# A nanobody against a Bacteroidota DUF6922 protein

The site on this DUF6922 domain-containing protein from Bacteroidota poses a mixed chemical problem. Its helices and loops set basic and acidic side chains beside hydrophobic ones, so a binder must cover nonpolar surface without stranding the neighbouring charges. All structures and outcomes here are computed, not measured in an assay.

Target sequence: MHKGSHFIRSINPHLFWDVDISRLDAFRSRRLVIERVFSLGNTDEIRRVLKFYGKEEIIHILTNLNYLDKKTLNFAATLLHVPKEKFKCTIRKQSTPPHWDY

Starting nanobody: QVQLVETGGGLVQAGGSLRLSCAASGNISEIDLMGWYRQAPGKQRELVAAILSDGITDYADSVQGRFTISRDNAKNAVYLQMNSLTPEDTAVYFCNAFIIYTGDFWDLDEYWGQGTQVTVSS

Numbering runs sequentially along each chain, not by an antibody scheme. Substitutions are always in the binder, and each candidate is built on, and compared with, the current lead.

## CDR1 and CDR2 at the hydrophobic patch

Here is what L33N in CDR1, with L52F and S53R in CDR2, does to the starting binder: it sharply lowers predicted affinity. Originally, L52 rests on target F75, T78 and L79, while L33 and S53 only graze that patch. The candidate yields no reliable bound structure. Crowding or added polarity could be responsible, but the three substitutions cannot be separated.

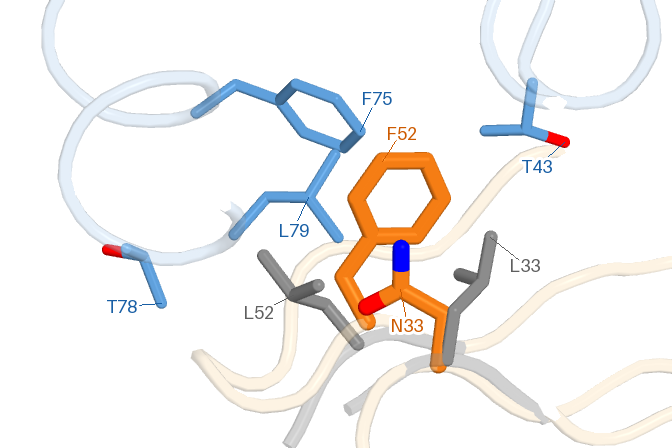
L52F and L33N overlaid on the earlier pose, with old side chains gray, new ones orange, and target T43, F75, T78 and L79 blue. Each close-up shows one of several predicted models, with close polar atoms joined by dashes; the discussion ignores those that don't recur across predictions.

## CDR3 along the basic helix

Calculations indicate that W106D, L108V and E110D, all in CDR3, favor complex formation. D106 makes a backbone hydrogen bond to target K55, which W106 only brushed. Position 108 shifts from target L50 to K51, and D110 retains the salt bridges to R47 and K51. Framework W112 gains contact with R47, while binder D32 packs less against target H81. Smaller side chains may let the loop settle closer. All three carry forward in the current lead.

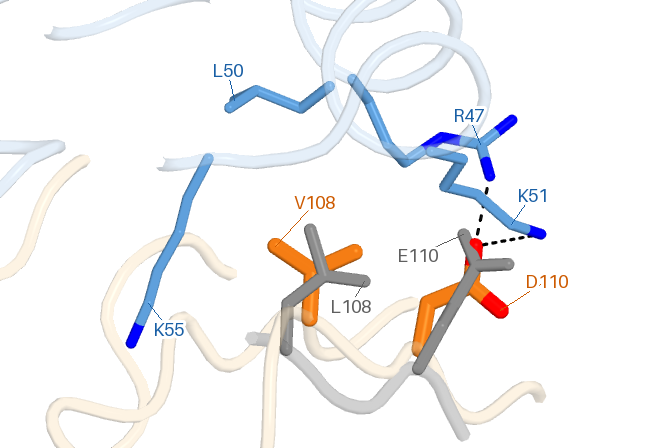
E110D and L108V beside target R47, L50, K51 and K55.

All told, the F98T candidate, also altered in CDR3, is predicted to bind far more weakly. In the current lead, the F98 ring lies against target R47, L50 and K51; with threonine, no dependable pose emerges. A short, polar side chain probably cannot cover the leucine and the aliphatic stems of the basic residues.

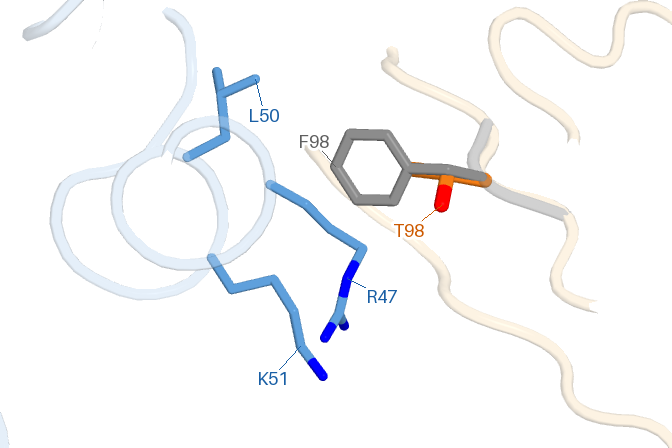
F98T overlaid on the earlier pose, with target R47, L50 and K51.

As a result of D107P and D110R in CDR3, much predicted affinity is lost. D107 had touched target G54 and hydrogen-bonded to the K55 backbone, while D110 paired with R47 and K51. The new arrangement is unresolved. Arginine would face like charges and proline would constrain the loop, so either could contribute.

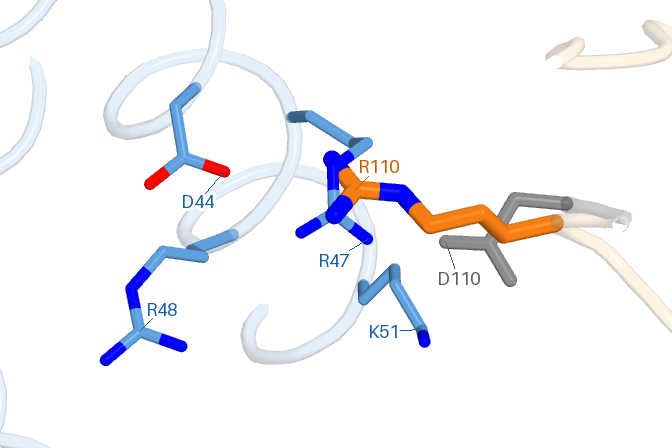
D110R overlaid on the earlier pose, with target D44, R47, R48 and K51.

## Around target H81

D32Y in CDR1 lowers predicted affinity. Aspartate hydrogen-bonds to target H81, whereas tyrosine only packs against it. In CDR2, L52 also loses target T78 and L79, and D54 loses T78. The ring apparently costs a polar contact and disturbs the adjoining patch.

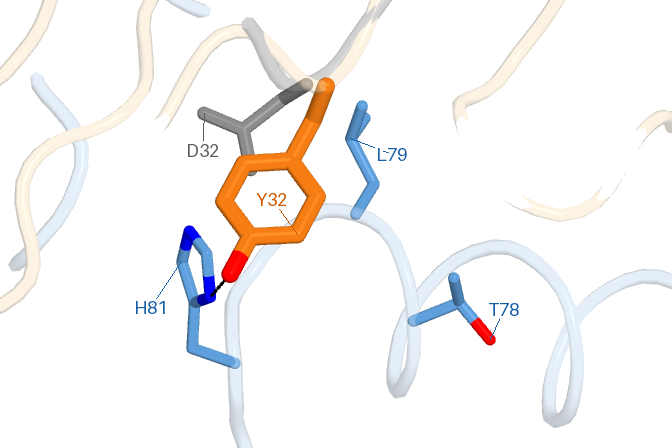
D32Y beside target T78, L79 and H81.

Calculations indicate that T102Y in CDR3 disfavors complex formation. Threonine simply rests on target H81; tyrosine adds a hydrogen bond to it and reaches K55. However, binder G103 and D106 lose their backbone hydrogen bonds to K55, D107 leaves target G54, and D106 meets the acidic E56. The local gain seems to come at the expense of the loop's fit.

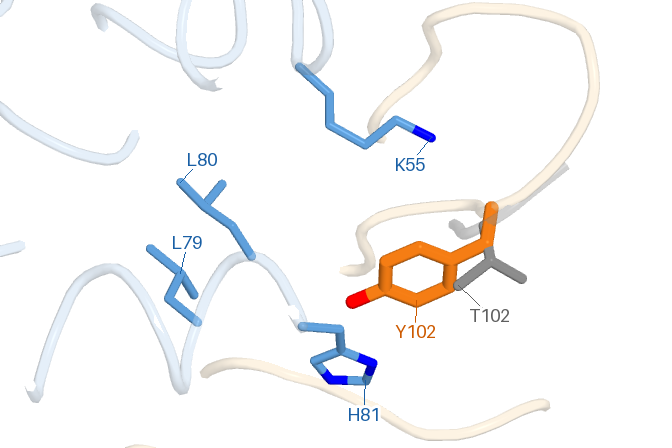
T102Y beside target K55, L79, L80 and H81.

## CDR2 near target T43

The candidate carrying L52P and D58Y in CDR2 is expected to bind much more weakly. It replaces both the leucine on the hydrophobic patch and the aspartate that hydrogen-bonds to the side chain and backbone of target T43. No trustworthy pose results. Proline may distort the strand, and tyrosine is unlikely to reproduce the compact carboxylate's bonds.

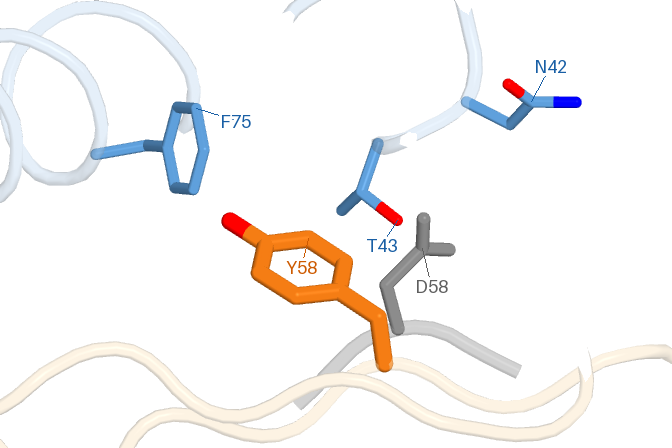
D58Y overlaid on the lead's site, with target N42, T43 and F75.

## CDR1 and the CDR3 loop

With D32L in CDR1 and V108I in CDR3, predicted affinity drops steeply. Before, D32 bonded to target H81 and V108 lay against K51; afterward, the binder cannot be placed with confidence. Leucine's side chain cannot hydrogen-bond, which fits the D32Y result, though this pair alone does not assign blame.

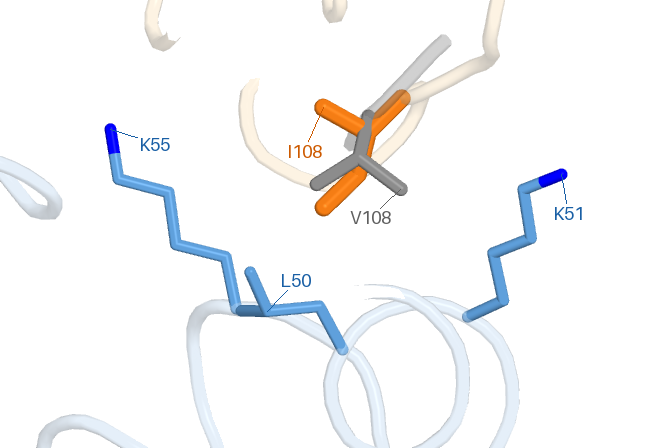
V108I beside target L50, K51 and K55.

Here is what Y101G and F105W in CDR3 do: they raise predicted affinity. Position 101 keeps its backbone hydrogen bond to target K55, neither residue at 105 touches the target consistently, and binder D107 loses contact with G54. These contacts do not explain the gain, although glycine might ease the loop's turn. Both substitutions join the current lead.

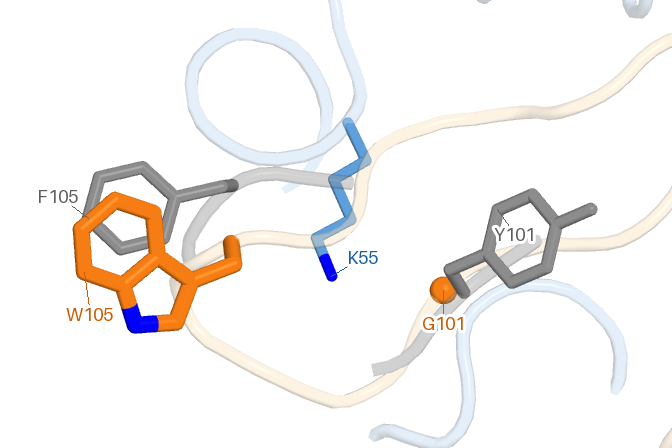
Y101G and F105W near target K55.

Calculations indicate that D106W and D110E, which restore two starting CDR3 residues, strongly disfavor complex formation. In this background either residue at 106 only skims target K55, and either acid at 110 forms salt bridges with R47 and K51. The contacts leave the decline unexplained, but keeping those salt bridges is evidently not sufficient.

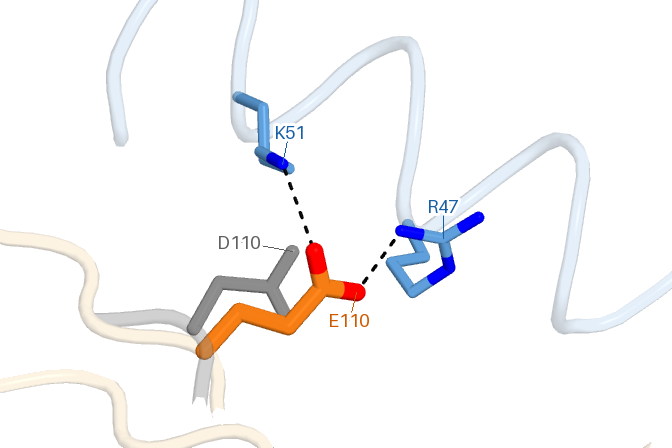
D110E beside target R47 and K51.

All told, the I100V candidate, one carbon smaller in CDR3, is predicted to bind more strongly. Valine keeps contact with target K55 and L79 and trades L50 for L80. Binder L33 now reaches target T43, and the W105 backbone bonds to K55, although binder D106 approaches the like-charged E56. The smaller side chain may seat the loop better. This candidate becomes the current lead.

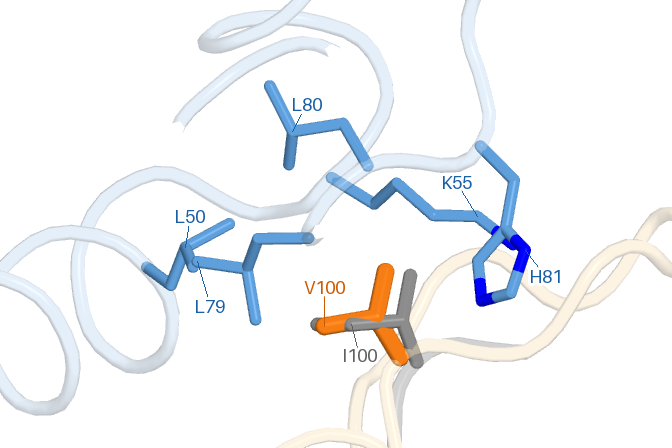
I100V among target L50, K55, L79, L80 and H81.

## Across the CDRs

As a result of L33N in CDR1, A50L in CDR2 and D110E in CDR3, a large share of predicted affinity is lost. L33 and A50 both sat against target T43, with D110 facing R47 and K51. No credible complex remains to inspect. Altered polarity and bulk near T43 could matter, as could the longer acid.

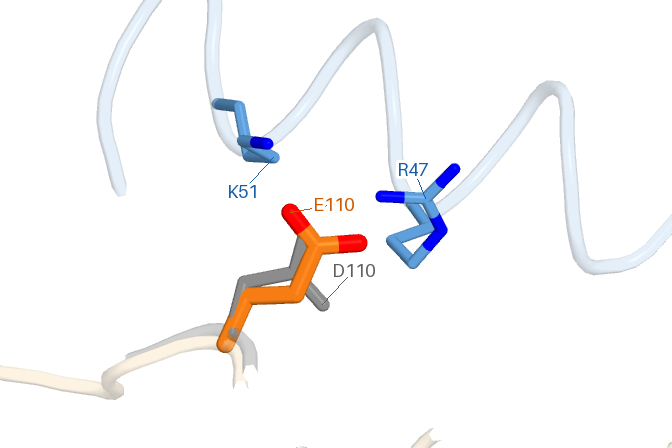
D110E overlaid on the earlier pose, with target R47 and K51.

L52V and D58A in CDR2, with D106W in CDR3, greatly lower predicted affinity. Valine still touches target F75 but misses T78 and L79, and alanine gives up the hydrogen bonds to T43. W106 removes the like-charge approach to target E56 but only grazes K55, and binder W105 loses its backbone bond there. Any electrostatic relief appears to be outweighed.

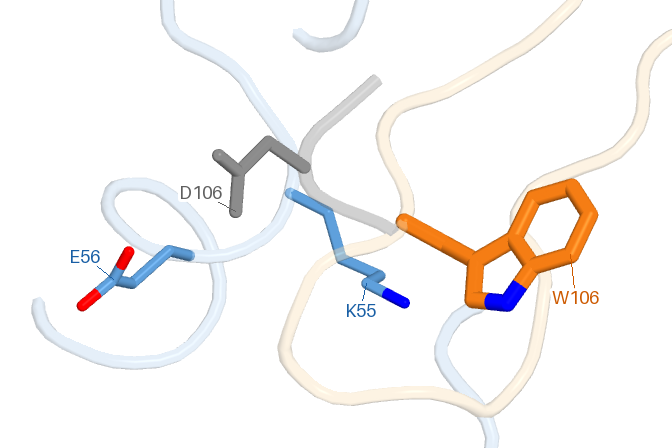
D106W near target K55 and E56.

Calculations indicate that L52F and I56P in CDR2, with T102L in CDR3, heavily disfavor complex formation. F52 keeps target F75 but exchanges T78 and L79 for T43. P56 loses a faint contact with F75, while L102 stays on H81. Binder V108 gains target L50, but packing of binder D32, L47 and D54 on H81, N42 and T78, respectively, disappears. This suggests a shifted CDR2, without identifying a single cause.

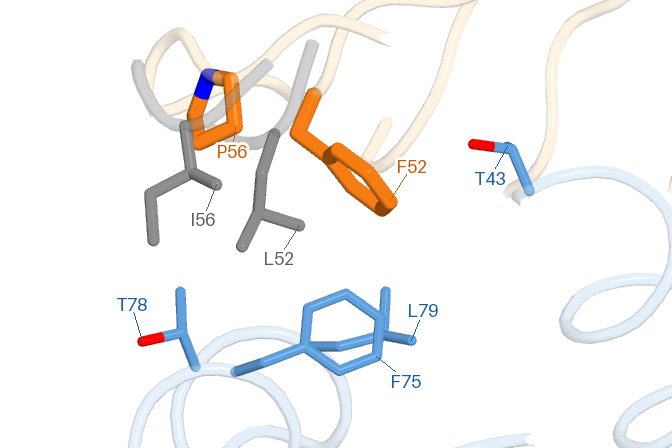
L52F and I56P beside target T43, F75, T78 and L79.

## The face around target L50

All told, the candidate with V108I alone in CDR3 is predicted to bind about as well as the current lead, and it is not carried forward. Isoleucine contacts target L50 and K55 instead of K51. The L33–T43 and W105–K55 binder–target contacts disappear, but so does the unfavorable approach of D106 to E56. This tolerance points toward D32L as the cause of the earlier paired loss, although the background has since changed.

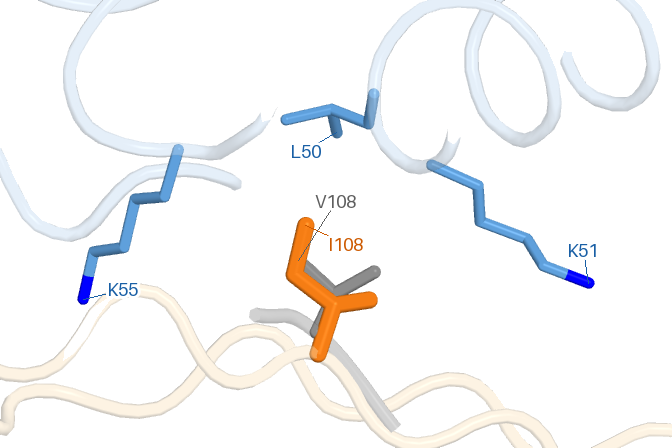
V108I beside target L50, K51 and K55.

As a result of E30D in CDR1 and F98Y in CDR3, predicted affinity falls sharply. Position 30 loses its marginal contact with target H81. Y98 preserves packing on R47, L50 and K51 and adds a hydrogen bond to the R47 backbone, while binder V108 gains L50. The contacts do not account for the loss. Burying a hydroxyl may be costly, but E30D cannot be excluded.

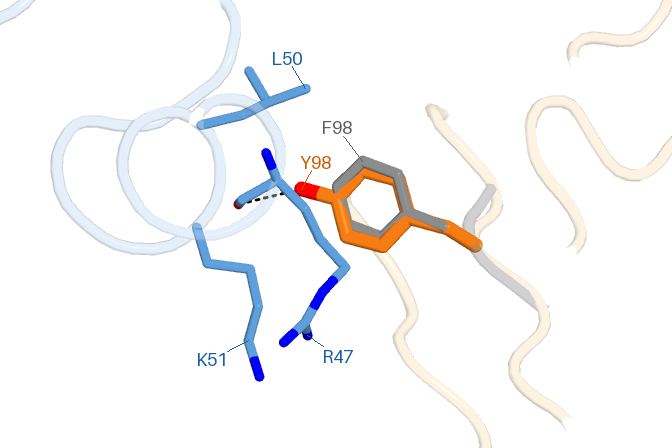
F98Y against target R47, L50 and K51.

## What the target asks of a binder

The best design carries I100V, Y101G, F105W, W106D, L108V and E110D. It is predicted to bind far better than the start, with a confidently modelled interface.

Final nanobody: QVQLVETGGGLVQAGGSLRLSCAASGNISEIDLMGWYRQAPGKQRELVAAILSDGITDYADSVQGRFTISRDNAKNAVYLQMNSLTPEDTAVYFCNAFIVGTGDWDDVDDYWGQGTQVTVSS

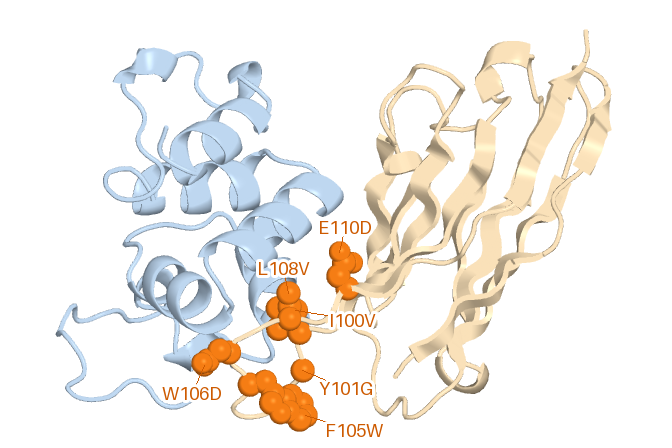
The final complex, with the target pale blue, the binder pale orange, and side chains that differ from the start as orange spheres.

On the target's basic helix, the predictions favor phenylalanine at binder position 98, covering R47, L50 and K51, and an acid at 110, pairing with R47 and K51. Aspartate is the better-supported acid, though it is never tested alone. Valine suits position 100, against K55, L79 and L80, while 108 accepts valine or isoleucine. The CDR3 backbone supplies hydrogen bonds to K55.

Elsewhere, the favored designs keep L52 on target F75, T78 and L79, D58 bonded to T43 with L33 and A50 alongside, and D32 and T102 at H81. Framework Y37 bonds to target D44 and R47, and L47 covers N42 and D44; neither is varied here.

The predictions argue against threonine at 98 and tyrosine at 32 or 102. On evidence from combined substitutions only, they also discourage a positive charge at 110, tryptophan at 106, and replacing L52 or D58. Overall, they favor compact side chains that preserve the surrounding fit over larger ones that add a local contact.